# Mutating a minibinder against OorD

The binder covered a patch of helix, strand and loop on OorD, a subunit of 2-oxoglutarate-acceptor oxidoreductase. There, exposed leucine, proline and phenylalanine side chains lay among charged residues and backbone groups open to hydrogen bonding. All structures and binding effects described here were computed, and none was measured.

Target sequence: MAKMSAPDGVAVWVNEDRCKGCDICVSVCPAGVLGMGIEKERVLGKVAKVAYPESCIGCVQCELHCPDFAIYVADRKDFKFAKVSKEAQERSEKVKANKYMLLEETILEGRGK

Starting binder, 91 residues: GPMSFDELFDLLDDDDEHREIFKEKFKHRFDFMKRMKSKKEVKDYLKEMKERIKEHEKHRKRRRKFYKRFFKKFKKFEKFYLKYYRYIKNQ

Co-folded model of the target and the binder:
């Protein structure tokens, strides 16, 4: 109930209760912000996680493409978004190549909780 | 025979600037709903989705037009899916 509301001051937020694990948001993110984390109780055993919110460029594609309306991206007036970096682009390709799952190094850094 | 997603989507007469995104979202819904066992389950799911669309509309002021337009199309999608339910399920 309370966790159904998007928090203030974050670039992007995922309502995990709504997420079905379809990978679409990870696939459309150009900055490697998102990755799937294992959640055995979910329909596909996974949900989208926000791992690198500081890399979010505010393109809104993850929110607009989510079939389950589980993702909220901040309004530009309320948040200063990043520009795409080479590191973020490379991470984006790595996570897509990892079956859209969070990378081991991401998990070891304590990200995507 | 049965009604395909492309036939159903044509009934929505979608000329919106976000037509490609809308089509993708409706395709996902169409495929997911075909796996449901009953018309009641489909109706309950459609009701929940309408609530989520309205929630985004209210929460995302700058994206209000997108969600309002999608909601209008979603109501047409609901109408035709239920009208042609038997023809869709025979696939």
């Amino acid at each position: 109930m309370a966790k159904m509301s998007a928090p203030d001051g974050v670039a992007v937020w995922v309502n995990e209760d709504r997420c079905k694990g379809c990978d679409i948001c990870v696939s459309v993110c150009p900055a490697g912000v998102l990755g799937m984390g294992i959640e055995k109780e979910r329909v596909l055993g996974k949900v989208a996680k926000v791992a690198y919110p500081e890399s979010c460029i505010g393109c809104v594609q993850c929110e607009l493409h989510c079939p389950d309306f589980a993702i909220y991206v901040a309004d530009r007036k309320d948040f200063k978004f990043a520009k795409v970096s080479k590191e973020a682009q490379e991470r984006s390709e790595k996570v897509k190549a990892n079956k859209y799952m969070l990378l081991e190094e991401t998990i070891l850094e304590g990200r995507g909780k | 025979g049965p009604m395909s997603f492309d036939e159903l989507f044509d009934l929505l007469d979608d000329d919106d600037e976000h037509r490609e995104i809308f089509k993708e979202k409706f395709k996902h819904r169409f495929d997911f709903m075909k796996r449901m066992k009953s018309k009641k389950e489909v109706k309950d799911y459609l009701k929940e989705m309408k609530e989520r669309i309205k929630e985004h509309e209210k929460h995302r002021k700058r994206r209000r037009k997108f969600y309002k337009r999608f909601f209008k199309k979603f109501k047409k999608f609901e109408k035709f899916y239920l009208k042609y339910y038997r023809y869709i399920k025979n696939q």

The binder's helix 2 ran along target Leu64, His65 and Pro67, while helix 3 covered target Arg18, Phe69 and Tyr72. The arginine-rich loop that followed met target Glu63 and Asp75, and helix 4 returned to Leu64 and Phe69. Each candidate was made from the running best, initially the starting binder.

1. E55N replaced binder Glu55, which formed a salt bridge with target Arg18 and a hydrogen bond with Tyr72. Following this mutation, the complex was predicted to be less stable. Asn55 only grazed those residues and target Met4, probably because a shorter, neutral side chain lacks both the reach and the charge to engage them.

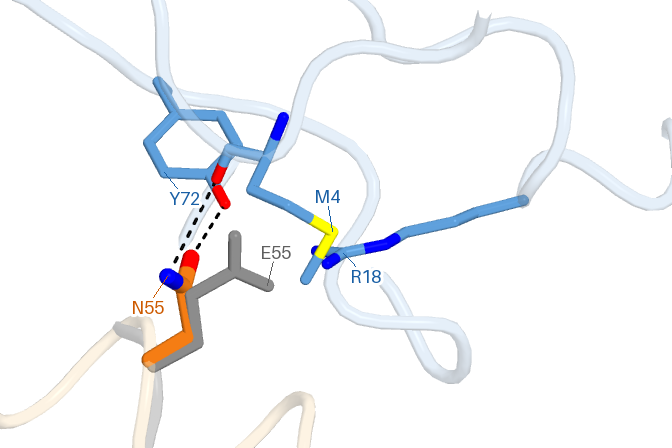
E55N beside target Met4, Arg18 and Tyr72, with the old side chain gray, the new one orange and target residues blue. Each close-up shows one of several predicted models, with close polar atoms joined by dashes; the discussion ignores those that don't recur across predictions.

2. I53Y enlarged binder Ile53, which rested against target Phe69. Relative to the running best, it weakened the modelled association. Tyr53 still touched Phe69, but binder Lys25 no longer did, suggesting that the ring crowded an already well-filled site.

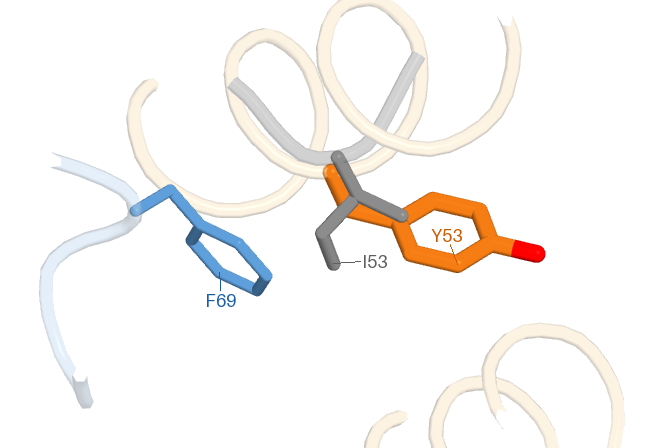
I53Y beside target Phe69.

3. E24I/H28F changed binder Glu24, hydrogen-bonded to target His65, and binder His28, which lay against target Pro67. This candidate was predicted to bind more tightly and became the running best. Binder Ile24 met the target's own Ile24, and Phe28 spread across target Lys20, Cys22 and Pro67. Binder Tyr45 and Arg52 also gained polar contacts with target Asp68. Burying more nonpolar surface probably helped, though this candidate alone could not show which mutation mattered.

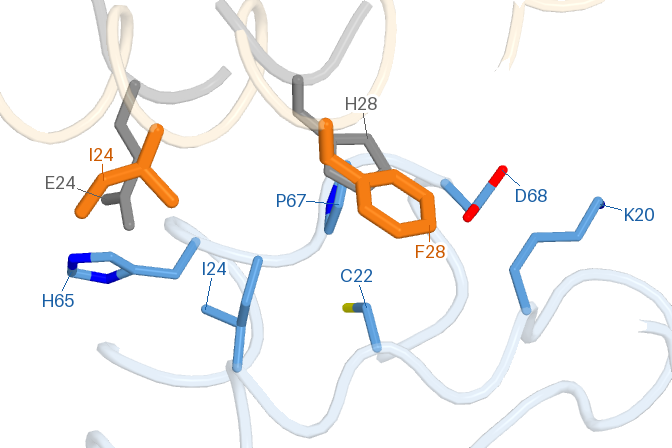
E24I/H28F among target Lys20, Cys22, Ile24, His65, Pro67 and Asp68.

4. F66S/Y67N removed the rings of binder Phe66, which touched target Leu64, and binder Tyr67, which hydrogen-bonded to target Glu63 and leaned on Phe69. The variant behaved as a severely compromised binder in the predictions. Neither new residue kept a lasting target contact, so small polar side chains apparently could not span the gap from helix 4.

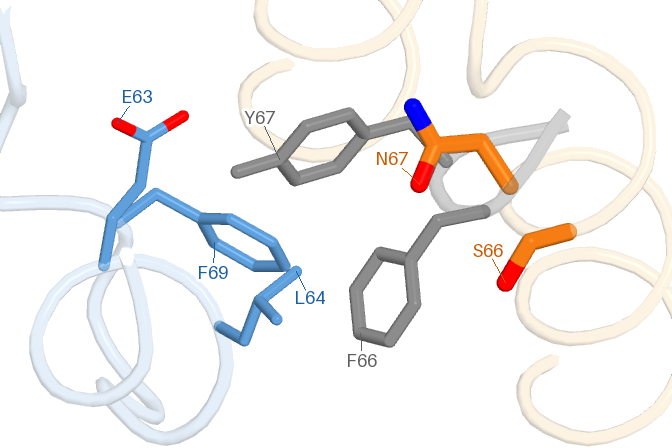
F66S/Y67N with target Glu63, Leu64 and Phe69.

5. E48R reversed the charge of binder Glu48, which had no consistent target contact. Following the mutation, the computed complex was far less stable. Arg48 made no lasting contact either, and binder Arg63 lost some of its hold on target Glu63 and Val73. Local contacts did not explain the result, although a longer-range charge effect is possible.

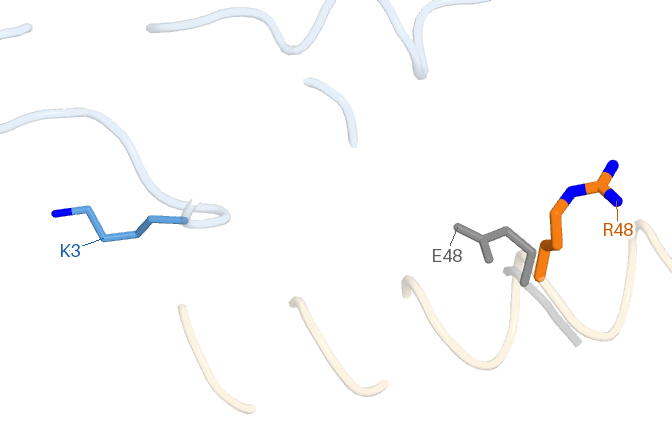
E48R with target Lys3.

6. F28W/E55R altered binder Phe28, which covered target Lys20, Cys22 and Pro67, and binder Glu55, which engaged target Lys3, Arg18 and Tyr72. Relative to the running best, the pair greatly weakened the predicted association. Both new residues were left without steady partners. Tryptophan may have been too bulky, and arginine may have been repelled by target Arg18.

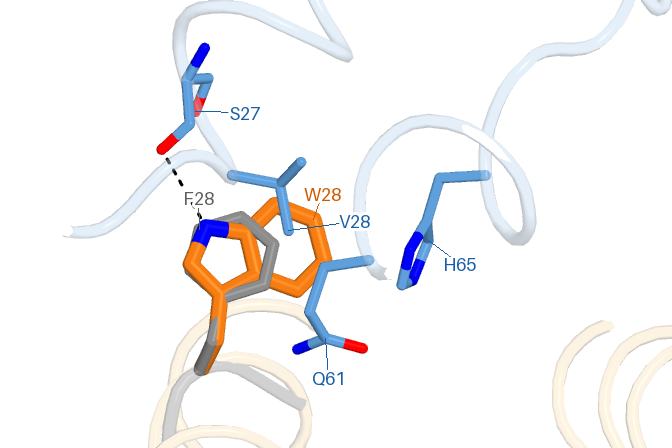
F28W with target Ser27, Val28, Gln61 and His65, the old binder laid onto the new pose.

7. E48M/F66R replaced binder Glu48, which had no regular partner on the target, and binder Phe66, which touched target Leu64. This candidate was expected to bind far more loosely. Met48 found no partner either, while Arg66 still reached Leu64. A charge beside leucine could be costly, but so could losing the acid at position 48.

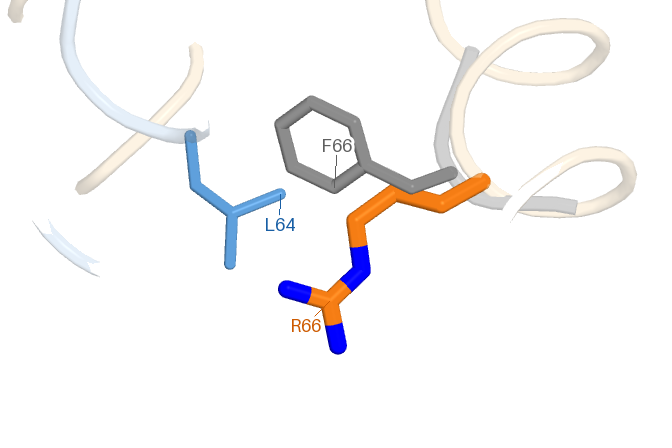
F66R beside target Leu64.

8. I21M/M49H changed binder Ile21, which lay against target His65, and binder Met49, which skimmed target Pro67, Asp68 and Phe69. The variant was modelled as a badly compromised binder. It could not be placed reliably on the target, so contacts offered no explanation and neither mutation could be singled out.

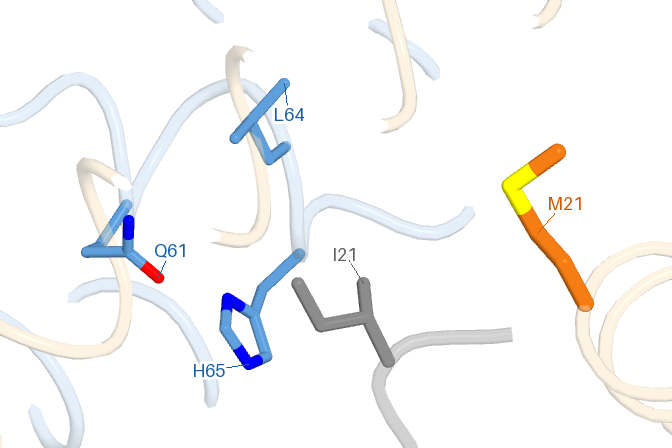
I21M with target Gln61, Leu64 and His65, the variant laid onto the earlier design's pose.

9. I21E put an acid in place of binder Ile21, next to target His65. Following this mutation, the predicted complex was much less stable. Glu21 still touched His65, but binder Lys25 left target Phe69, and binder Tyr45 lost its hydrogen bond to target Asp68. The cost of partly shielding a charge from water is a plausible reason.

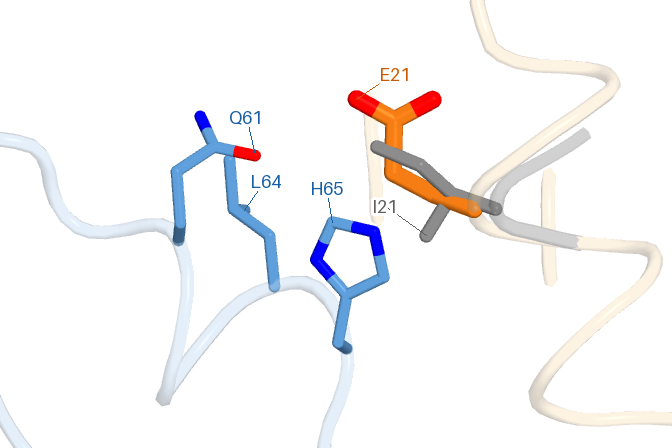
I21E with target Gln61, Leu64 and His65.

10. K25I/F66Y changed binder Lys25, which hydrogen-bonded to the backbone of target Leu64 and Cys66 and lay along His65, Pro67 and Phe69. It also added a hydroxyl to binder Phe66, beside target Leu64. Relative to the running best, the computed association was greatly weakened. Ile25 kept only His65 and Pro67, while Tyr66 gained a hydrogen bond to the Leu64 backbone. Binder Glu55 and Arg63 lost hydrogen bonds, so the disturbance seemed to spread across the interface.

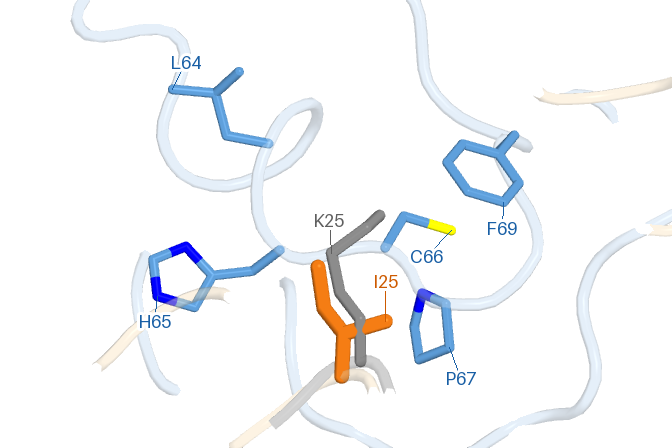
K25I with target Leu64, His65, Cys66, Pro67 and Phe69.

11. I24Q/F28M replaced binder Ile24, in contact with target Ile24, and binder Phe28, over target Lys20, Cys22 and Pro67. The resulting design was predicted to bind far more loosely. Gln24 still met target Ile24, and Met28 touched that residue and Pro67 but missed Lys20 and Cys22. A polar amide against a nonpolar partner, the loss of a flat ring, or both may have been responsible.

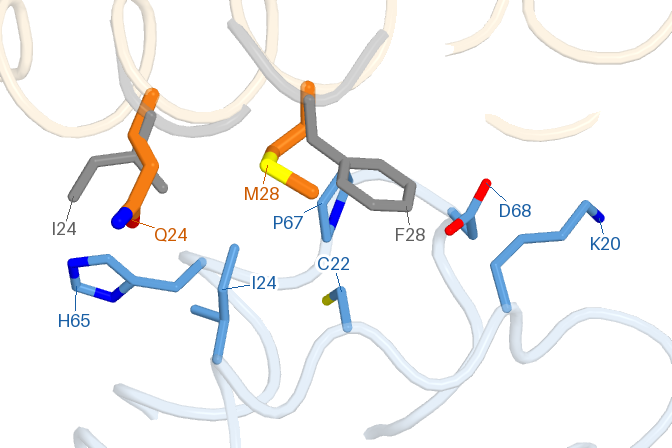
I24Q/F28M among target Lys20, Cys22, Ile24, His65, Pro67 and Asp68.

12. F28H restored histidine where binder Phe28 covered target Lys20, Cys22 and Pro67. In the predictions, the variant behaved as roughly equivalent to the running best, which kept Phe28. His28 touched Cys22 and Pro67, so either ring appeared adequate. Because this candidate differed from the start only by E24I, that mutation probably supplied most of the gain in candidate 3.

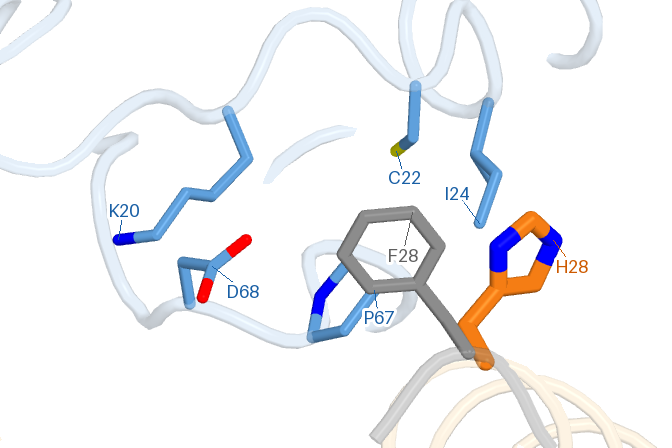
F28H with target Lys20, Cys22, Ile24, Pro67 and Asp68.

13. E55K reversed the charge of binder Glu55, the partner of target Lys3, Arg18 and Tyr72. Following the reversal, the modelled complex was far less stable. Lys55 merely brushed target Met4. With asparagine unfavorable and lysine more so, the likely need here was a negative charge opposite Arg18.

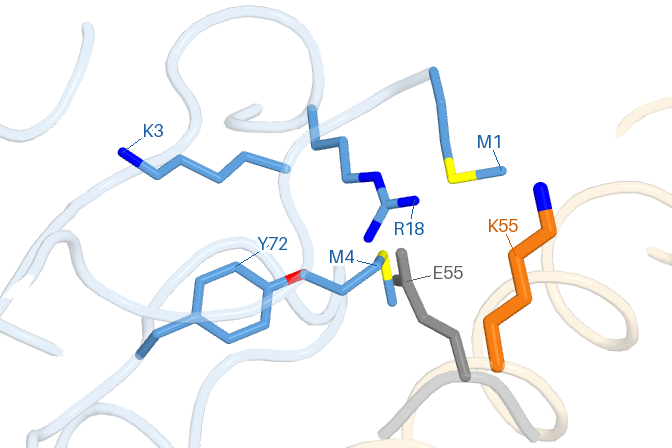
E55K with target Met1, Lys3, Met4, Arg18 and Tyr72.

14. R29I removed binder Arg29, which touched target Pro67, hydrogen-bonded to its backbone and formed a salt bridge with Asp68. Relative to the running best, it strengthened the predicted association and was carried forward with E24I/H28F. Ile29 scarcely reached Pro67, and binder Met49 settled against target Asp68 as binder Tyr45 and Arg52 lost polar links to it. The contacts did not readily explain the gain, though exposed salt bridges often contribute little because water competes for them.

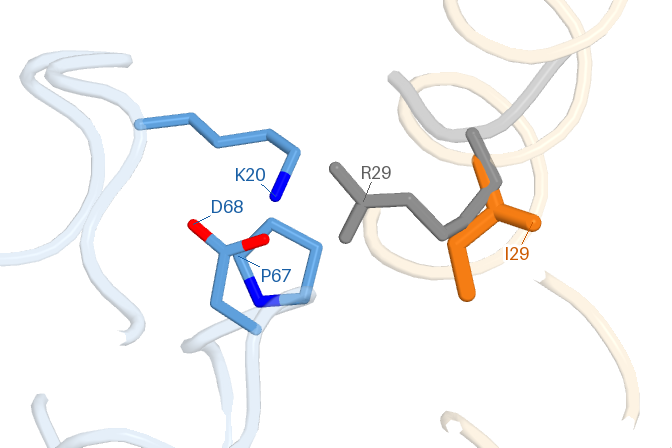
R29I with target Lys20, Pro67 and Asp68.

15. K25M/H56K replaced binder Lys25, bonded to the backbone of target Leu64 and Cys66, and binder His56, against target Phe69 and Tyr72. This candidate was expected to bind much like the running best and was not kept. Met25 lost the hydrogen bonds but retained the packing on target His65, Pro67 and Phe69. Lys56 added a salt bridge to target Glu63 and a hydrogen bond to the Ile71 backbone, so gains and losses may have cancelled.

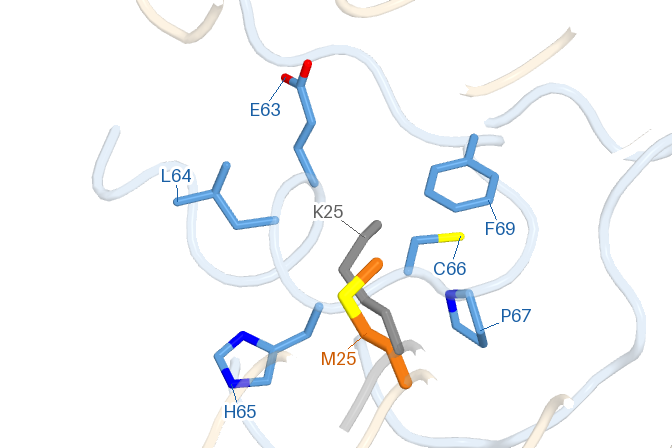
K25M along target Glu63 to Pro67, with Phe69.

16. K25F/F32W put a ring in place of binder Lys25, with its bonds to the target backbone, and enlarged binder Phe32, which touched target Lys20. The variant behaved as a compromised binder when modelled. Phe25 lay against target Cys66, Pro67 and Phe69, and Trp32 reached beyond Lys20 to target Val43 and Leu44. The wider coverage perhaps failed to repay the added bulk or the lost hydrogen bonds.

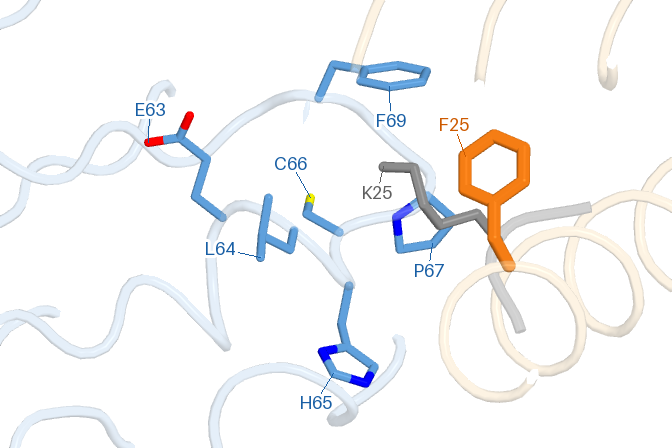
K25F along target Glu63 to Pro67, with Phe69.

17. I21M/F32R changed binder Ile21, then touching target Leu64 and His65, and binder Phe32, against target Lys20. Following these mutations, the computed complex was less stable. Met21 kept the same partners, and Arg32 added a salt bridge to target Asp68, but binder Ile24 parted from target Ile24. That loss, methionine's flexibility or a positive charge beside Lys20 could have outweighed the new bridge.

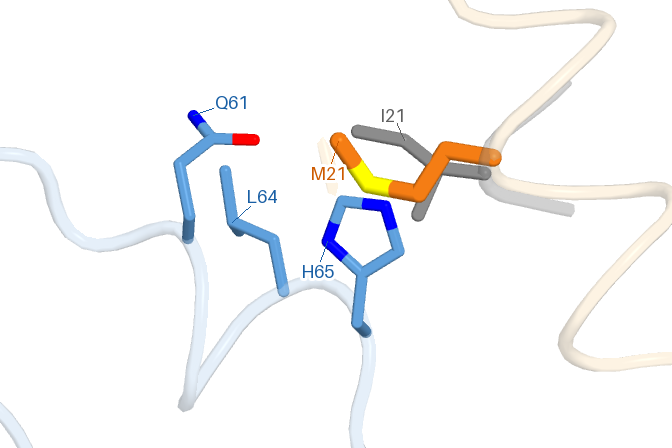
I21M with target Gln61, Leu64 and His65.

18. K25I/H56Y replaced binder Lys25, bonded to the backbone of target Leu64 and Cys66, and binder His56, beside target Phe69 and Tyr72. Relative to the running best, the predicted association was essentially unaltered, and the pair was not kept. Ile25 touched only target His65 and Pro67. Tyr56 added packing against target Met4 and Glu63 and hydrogen bonds to the backbone of Phe69, Ala70 and Ile71. Since K25I also featured in candidate 10, either Tyr56 compensated for it here or much of the earlier loss may have come from F66Y.

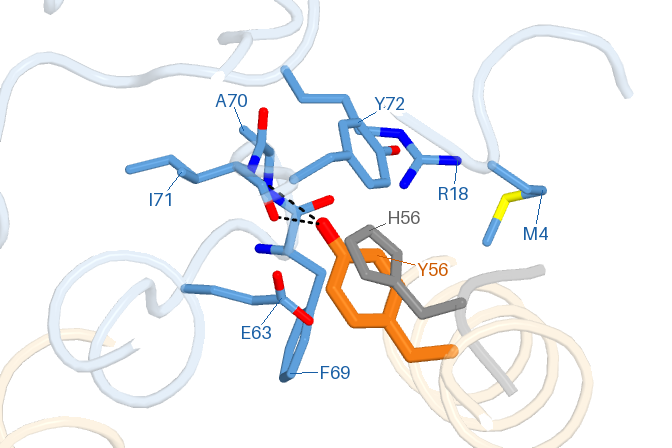
H56Y among target Met4, Arg18, Glu63 and Phe69 to Tyr72.

The best design overall carried E24I/H28F/R29I. It was predicted to bind far better than the start, and its interface was modelled with confidence.

Final binder: GPMSFDELFDLLDDDDEHREIFKIKFKFIFDFMKRMKSKKEVKDYLKEMKERIKEHEKHRKRRRKFYKRFFKKFKKFEKFYLKYYRYIKNQ

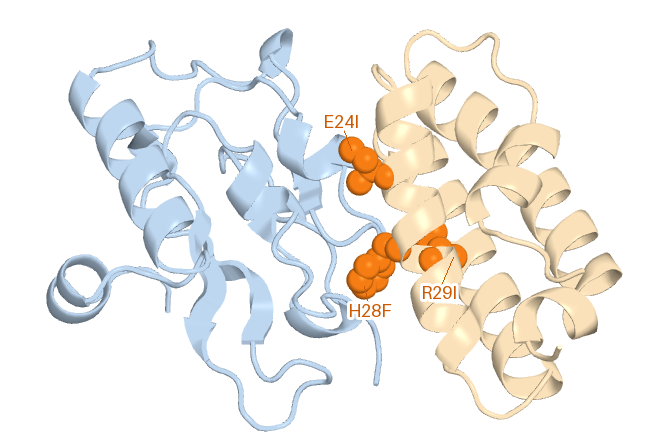
The whole final complex, with the target pale blue, the binder pale orange and the side chains changed by E24I/H28F/R29I as orange spheres.

Against this surface, the predictions favored a nonpolar face on the binder's helix 2: isoleucine at 21 for target Leu64 and His65, isoleucine at 24 for target Ile24, and a modest ring, phenylalanine or histidine, at 28 for target Cys22 and Pro67. Isoleucine was preferred to arginine at 29 despite making little contact. Binder Ile53, Tyr67 and Phe70 gathered around target Phe69, binder Phe66 covered target Leu64, and binder Phe32 met target Lys20, although positions 32, 66 and 67 were changed only in paired mutations and 70 never was.

Around that core, the predictions favored glutamate at binder position 55, facing target Arg18, and at 48 for less clear reasons. Binder Arg60, Arg62 and Arg63 matched target Glu63 and Asp75 but went untested. Binder Lys25 held the target backbone and was replaced without predicted loss only when position 56 gained polar contacts. The changes to avoid were a positive charge at binder position 48 or 55, an acid at 21, tyrosine at 53, and small polar residues at 66 and 67 together.